Target, an SH3b domain-containing protein from Streptomyces: MQLRAPARMAATAVLALSVTAGLAVTTAPTARAAQMPCKPRVYYKINTSGVNFRTGPSTSYASKGLLYKGDWGKKIATKGSWIKLRLGQKSRTGLAKNTTGWVAKKYAYDCVPLQLD

Starting design, a minibinder of 64 residues: QPHYDFEAMEAGEQYSLDEVAEAIRYLVRELGDRARARRIYDRVAETGLLPPEFEREFEAIINS

A model of the two together, with the target as the first chain:
């Protein structure tokens, strides 16, 4: 009484198909959280923590909250030593993406491509 | 490290909280001036926006 029919005939076809599928996964499967864009050169990153995000371009204006190192936005205005940013993502302290505010320019650094060193 | 103008910090000029922490550490640990460190801390706390992690750090340094 022979109960096991050989199933070895199916293995070869599967191997050929799996090789093709494996190469399709060469792209990075985990995109990191949105990096600050470098083009056009209007995006700025905060490089120190606890920076007031103010309603206007001086220390006499109220703070909406704090920006932390790594928060970033698009420059939409400049006045004196102040820069107005529109946040490119939710800030570390929870200010929504696209919130606008003023920071002292000395804390905001533009994207400088490494090849420019 | 003594790049900060402590009078300016007491007057409420714009500094980041990382910069304030560095100044407070220097005042306490190098200069022994806890009174000035406390005045700067109080000035920064007036904003109502001083996060708990900075509060704990400033208190720990000043009371060390």
């Amino acid at each position: 009484m022979q109960l096991r029919a050989p199933a070895r005939m199916a293995a070869t076809a599967v191997l050929a198909l799996s090789v093709t599928a494996g190469l399709a996964v060469t792209t990075a499967p985990t995109a990191r959280a949105a990096q600050m864009p470098c083009k056009p050169r209007v995006y700025y990153k905060i490089n120190t923590s606890g920076v007031n995000f103010r309603t206007g371009p001086s220390t006499s204006y109220a703070s909406k909250g704090l920006l932390y190192k790594g928060d970033w936005g698009k420059k939409i205005a400049t006045k004196g030593s102040w820069i107005k940013l529109r946040l490119g993502q939710k800030s570390r302290t929870g200010l929504a993406k696209n919130t606008t505010g003023w920071v002292a320019k000395k804390y905001a650094y533009d994207c400088v491509p490494l090849q420019l060193d | 490290q003594p790049h900060y103008d402590f009078e300016a910090m007491e007057a409420g000029e714009q500094y980041s909280l990382d910069e304030v922490a560095e100044a407070i550490r220097y005042l306490v640990r190098e200069l022994g001036d806890r009174a000035r460190a406390r005045r700067i801390y109080d000035r920064v706390a007036e904003t109502g926006l001083l996060p708990p992690e900075f509060e704990r750090e400033f208190e720990a340094i000043i009371n060390s």

The site combines target strand residues, including G50, R54 and L66, with T48, S49, T59 and Y68 in loops and Y107 in a helix. Every structure and every effect on binding described here is predicted by computation, not measured.

The starting binder meets this surface with two segments. In the first, a loop leading into helix 2, binder Q14, S16 and E19 hydrogen-bond to target R54, T48 and Y107 respectively, while the backbone of L17 and D18 pairs with the target backbone around S49 and G50. In the second, leading into helix 4, binder L49 and P51 rest against target S63 and L66 respectively, and binder E53 and F54 meet target Y68. Each variant is made from the parent sequence, meaning the best design so far.

## Variant 1

With Q14D and L49E, the modelled interface improves. At binder loop position 14, a hydrogen bond to target R54 becomes a salt bridge, and the aspartate lies against target T59 and W82. Binder E49 keeps the leucine's contact with target S63, reaches G65 and L66, and bonds through its backbone to target N52. The backbone of binder T47 gains a bond to R54, while binder E53 and F54 lose their contacts with target Y68. Pairing a carboxylate with arginine is a plausible source of the gain, although neither edit is tested alone. Both enter the parent sequence.

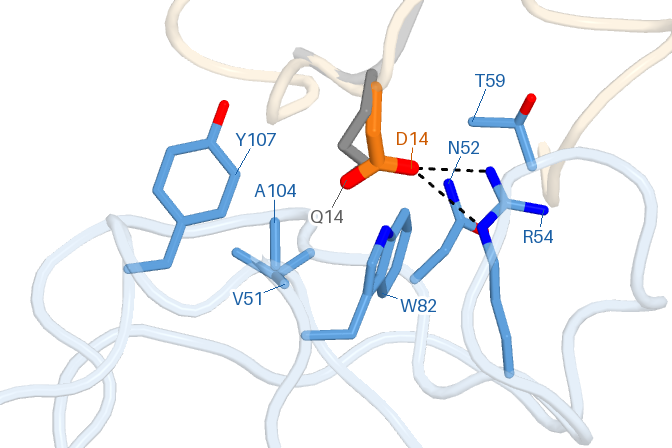
Q14D near target R54, T59 and W82, with the old side chain in gray, the new one in orange and target residues in blue. The close-ups each come from a single predicted structure, whose polar contacts are dashed; some don't hold up in repeat predictions, and the text doesn't count them.

## Variant 2

G12Q with P51F is predicted to be very harmful. Binder position 12 only grazes the target before and after. Replacing the loop proline at 51 exchanges contact with target L66 for contacts with Y68, R92 and T93. The binder shifts, losing the backbone bonds from its T47 and E49 to target R54 and N52. Glycine and proline both shape loops, so either replacement could disturb the fit.

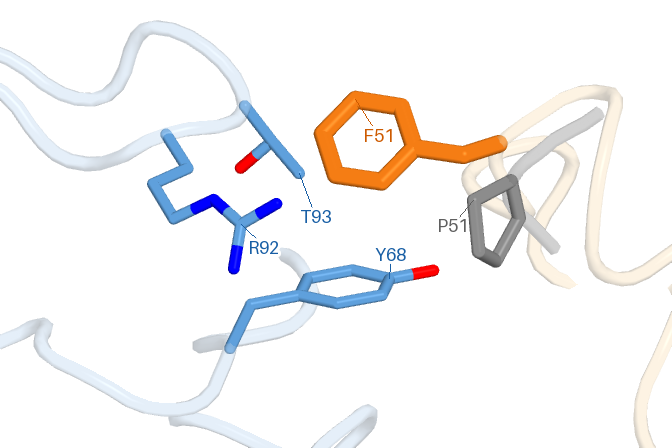
P51F beside target Y68, R92 and T93, with the old binder superimposed on the new pose.

## Variant 3

The pair E19Y and E49L is predicted to be harmless, but brings no gain and is not kept. In helix 2, the tyrosine gives up the glutamate's hydrogen bond to target Y107, and the restored leucine at 49 only brushes target N52, S63 and L66. The binder repositions, and its E53 and F54 regain target Y68, which may offset the losses.

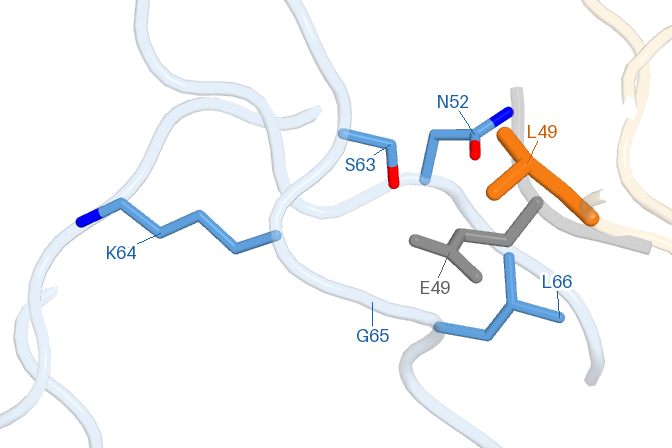
E49L near target N52, S63, G65 and L66.

## Variant 4

D18E and T47S together come out behind in the prediction. The longer acid at the start of helix 2 retains its bonds to target S49 and adds one to T48. In helix 3, however, serine has no lasting target contact, whereas the threonine's backbone bonded to target R54. The binder moves, and its E49 loses the bond to target N52. New contacts, including those with target Y68, apparently do not compensate.

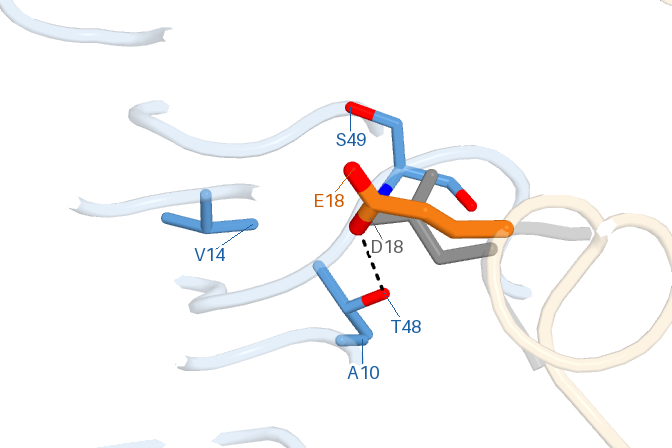
D18E beside target T48 and S49, with the old binder overlaid on the new pose.

## Variant 5

Combining Y15E with D18K makes the modelled interface deteriorate sharply. In the parent sequence, loop residue Y15 lightly touches target G50, K106 and Y107, and binder D18 hydrogen-bonds to the backbone of target S49. The variant cannot be placed reliably, so its contacts are unknown. Lysine cannot accept a hydrogen bond as aspartate does, which is one possible cause.

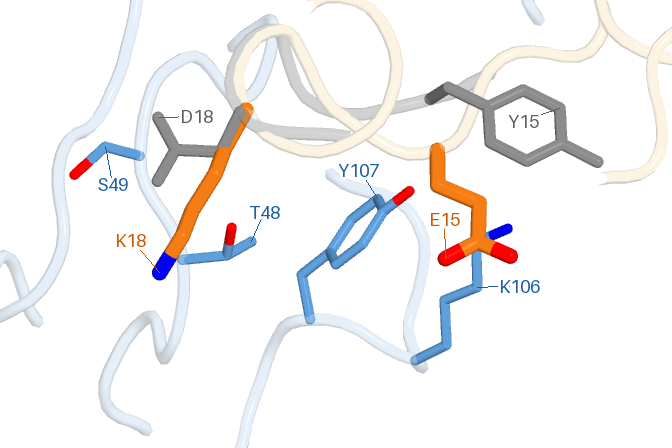
Y15E and D18K overlaid on the parent's pose, near target T48, S49, K106 and Y107.

## Variant 6

D18N with G48A falls far behind in the prediction, and no dependable binding arrangement emerges. Asparagine preserves the size of binder D18 but removes its charge beside target S49. Alanine adds a methyl group to a binder loop that skims target N52, R54 and S63. The lost charge, the reduced backbone freedom or both could be responsible.

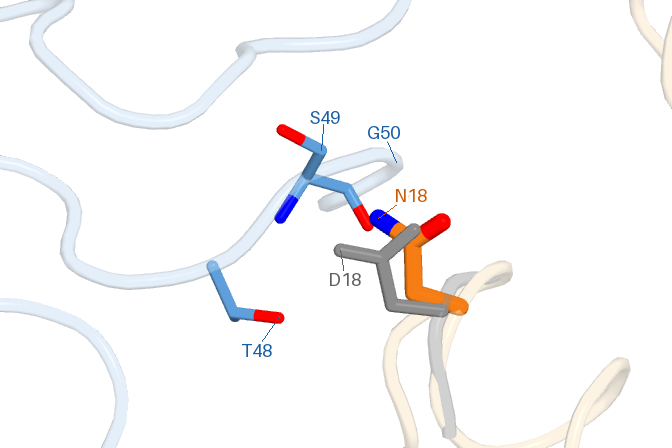
D18N placed on the parent's pose beside target T48, S49 and G50.

## Variant 7

S16W and G48F are predicted to be strongly harmful together. The small loop residue S16 of the binder fits against target T48 and Y107 and hydrogen-bonds to both. Tryptophan removes its hydroxyl and adds a large ring, while phenylalanine enlarges the other contact loop. Crowding is a reasonable inference, although the variant's placement is too uncertain to show it.

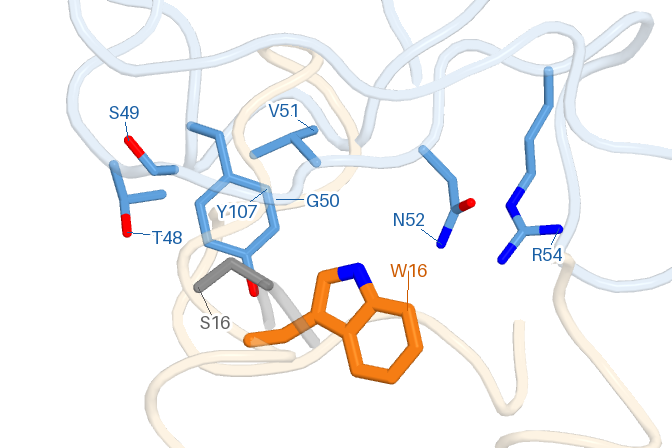
S16W superimposed on the parent's pose, among target T48, G50, N52 and Y107.

## Variant 8

The edits G12Q and T47Q cause the modelled interface to deteriorate. Binder Q47 bonds to target R54 through its side chain, where threonine used its backbone, and Q12 makes no persistent contact. The binder shifts, and its E49 loses contacts with target N52, G65 and L66. Both variants containing G12Q fare poorly, which casts suspicion on that edit without isolating it.

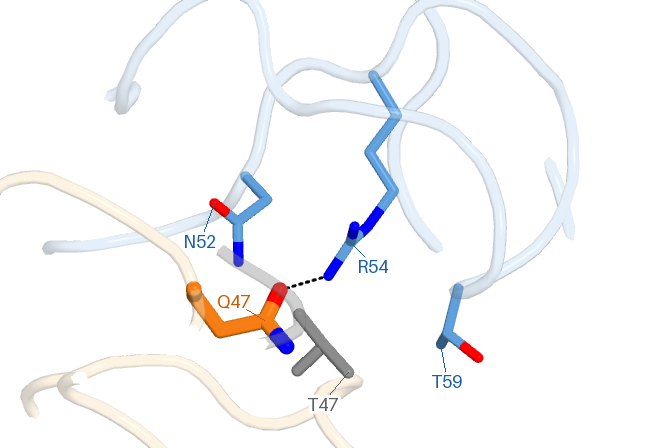
T47Q with target N52, R54 and T59.

## Variant 9

Y15H together with I24L is predicted to be helpful. Histidine, like the tyrosine before it, only brushes target G50, K106 and Y107, and position 24 in helix 2 has no sustained target contact in either form. Binder F54 regains target Y68, while the backbone of binder D14 loses its bonds to target K106 and Y107. These contacts do not clearly explain the gain. Both edits join the parent sequence.

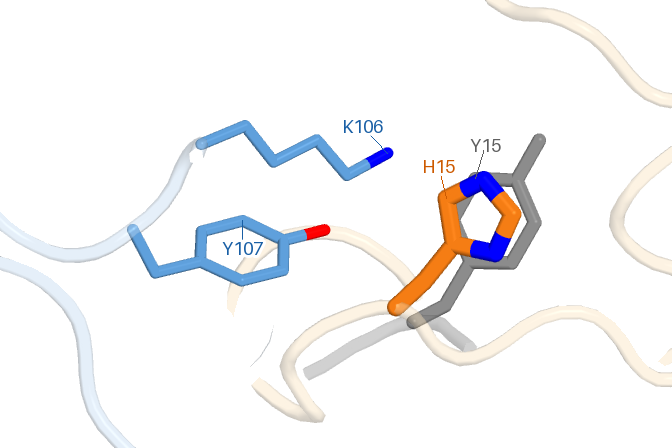
Y15H next to target K106 and Y107.

## Variant 10

The variant carrying E49D and E53I comes out behind in the prediction. The shorter acid at binder position 49 keeps its contacts with target N52 and L66 but no longer lies against G65. In the current parent sequence, E53 in helix 4 hydrogen-bonds to target Y68, and isoleucine, whose side chain cannot do so, loses contact. Either loss may contribute.

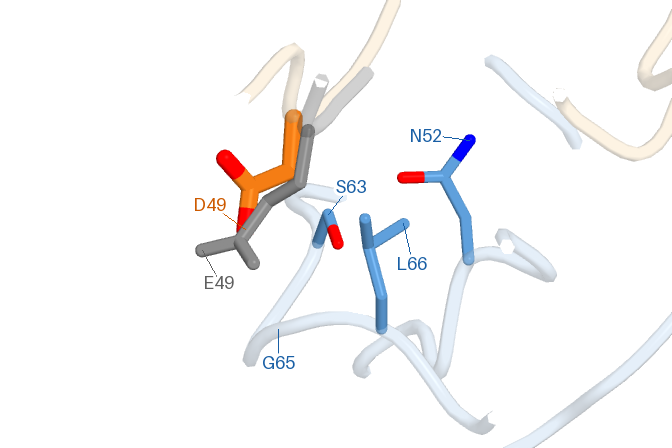
E49D alongside target N52, S63, G65 and L66.

## Variant 11

With E13S, P52E and E53L, the modelled interface deteriorates. Binder loop position 13 stays in marginal contact with target T59, and binder position 52 has no lasting contact before or after. The clearest change is again the lost bond between binder E53 and target Y68, although removing proline near the start of helix 4 could also matter.

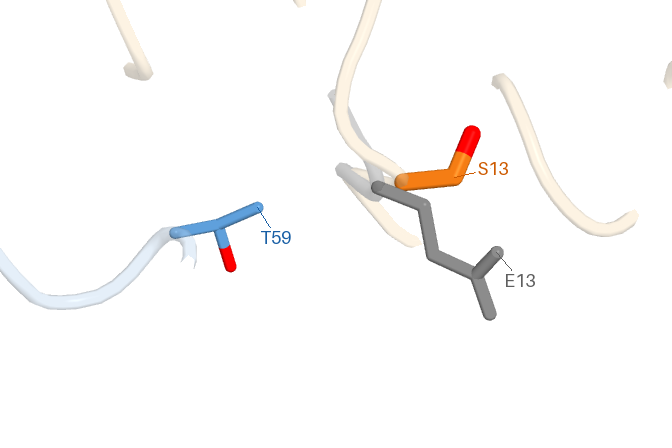
E13S beside target T59.

## Variant 12

E53D with R56I is predicted to be very harmful. Aspartate keeps the negative charge but is one methylene shorter, and the hydrogen bond to target Y68 disappears, suggesting that reach matters. Binder position 56, also in helix 4, has no regular target contact, but replacing its arginine may affect the helix itself.

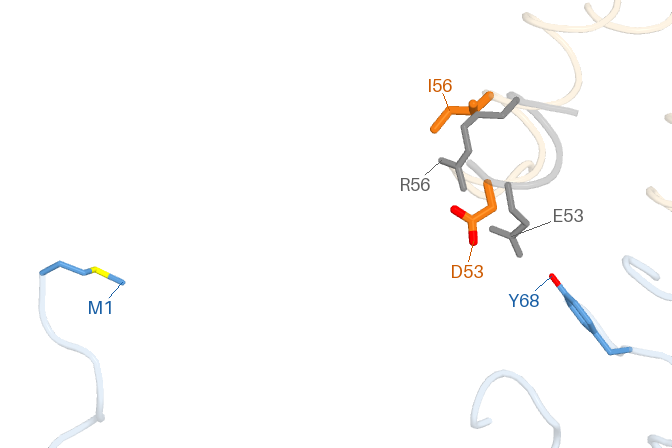
E53D and R56I, shown with target M1 and Y68.

## Variant 13

D5N, M9I and E46R together come out ahead in the prediction. They lie in the binder's opening loop, helix 1 and helix 3 respectively, and none holds a target contact before or after. Elsewhere, binder D14 recovers a backbone bond to target Y107 and binder F54 meets target S49, while backbone bonds to target R54 and N52 are lost. The benefit is presumably indirect, perhaps through internal packing or the less negative overall charge. All three edits pass into the parent sequence.

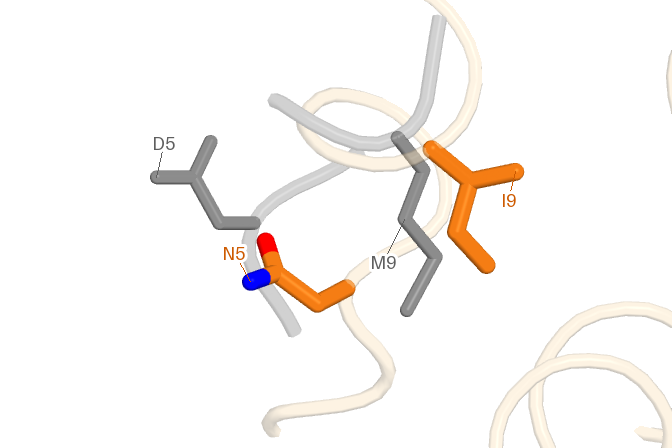
D5N and M9I, with no target residue near enough to be drawn.

## Variant 14

After D14E, L17R and E19N, the modelled interface deteriorates severely, leaving no trustworthy placement. The edits lengthen the acid that pairs with target R54, put a charge where leucine lies against target G50, and shorten and neutralize the partner of target Y107. With so much of one segment altered, the cause cannot be assigned.

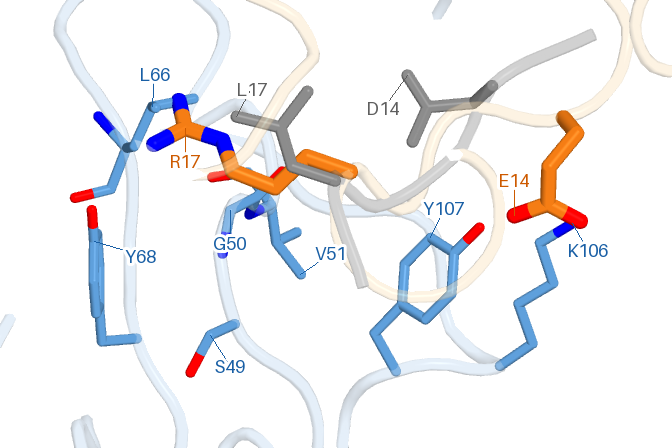
D14E and L17R overlaid on the parent's pose, near target S49, G50, Y68 and Y107.

## Variant 15

The combination of D14N, L17M and E49I ends up far behind in the prediction. Methionine preserves the leucine's contacts with target S49 and G50, and isoleucine rests against target G65 and L66. Binder N14 still fits against target T59 and W82, but offers R54 only a hydrogen bond in place of the salt bridge. Since most other contacts survive, the missing charge is the likeliest explanation, though the accompanying edits may share the blame.

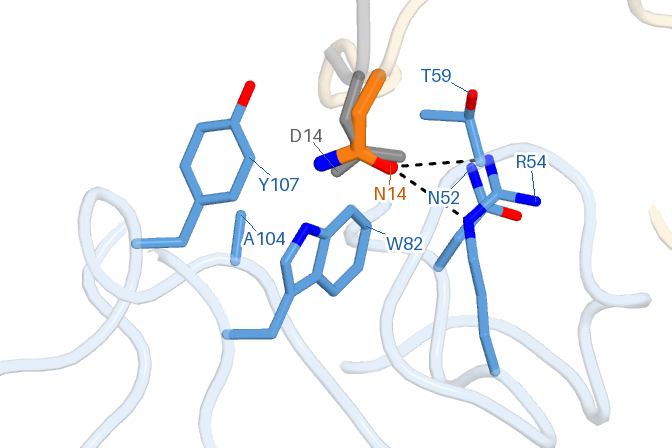
D14N among target N52, R54, T59 and W82.

## Variant 16

S16L, L17H and D18T are jointly predicted to be highly harmful. They replace the consecutive binder residues that bond to target T48, S49 and G50, and the resulting complex is too uncertain to interpret. Serine often caps the start of a helix, so the edits may disturb both direct bonds and the shape that presents the binder's backbone to the target.

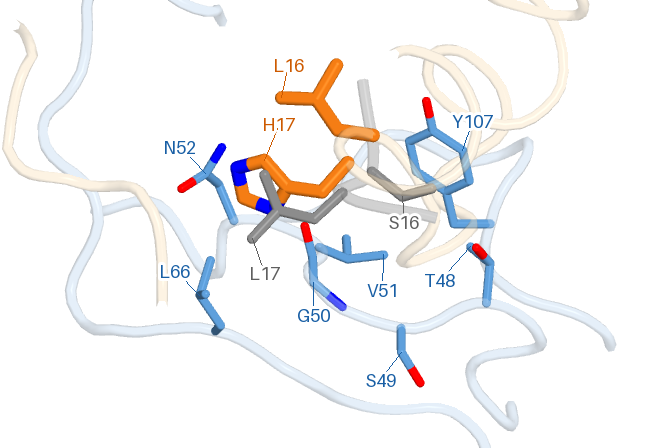
S16L and L17H placed on the parent's pose, beside target T48, S49, G50 and Y107.

## The resulting design and its site

The best design overall is variant 13, which carries D5N, M9I, Q14D, Y15H, I24L, E46R and L49E. It comes out far ahead of the starting design in the prediction, and its interface is modelled with confidence.

Final sequence: QPHYNFEAIEAGEDHSLDEVAEALRYLVRELGDRARARRIYDRVARTGELPPEFEREFEAIINS

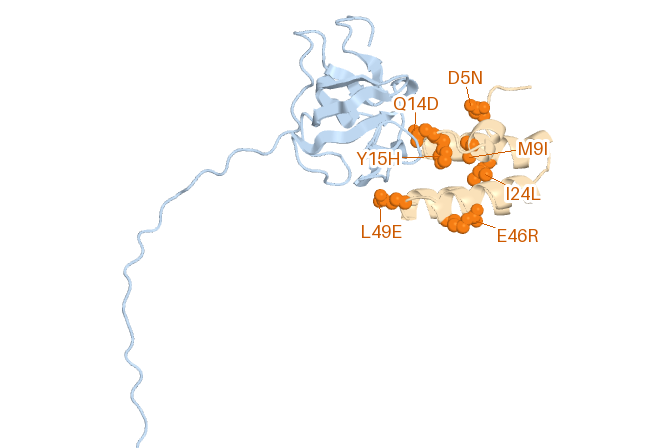
The whole final complex, with the target in pale blue, the binder in pale orange and side chains that differ from the start as orange spheres.

The predictions favor a binder whose positions 14 to 19 fit the site closely. Position 14 does best as aspartate, pairing with target R54 beside T59 and W82. A small hydroxyl side chain at 16 suits target T48 and Y107, while leucine at 17 and aspartate at 18 accompany backbone pairing with target S49 and G50. Glutamate at 19 bonds to target Y107, although tyrosine is tolerated in one combination.

In the second binder segment, the predictions favor glutamate at 49 and proline at 51 against target L66, and a glutamate at 53 long enough to reach target Y68. Binder F54, never edited, supplies an aromatic contact with target S49 and Y68.

Because every variant combines edits, these preferences remain inferences. The predictions argue against removing the charge at binder positions 14 or 18, adding bulk at 16, replacing the loop glycines at 12 and 48, and making 53 shorter or hydrophobic. They favor preserving these positions while exploring peripheral ones, where edits can improve the modelled interface without making new contacts of their own.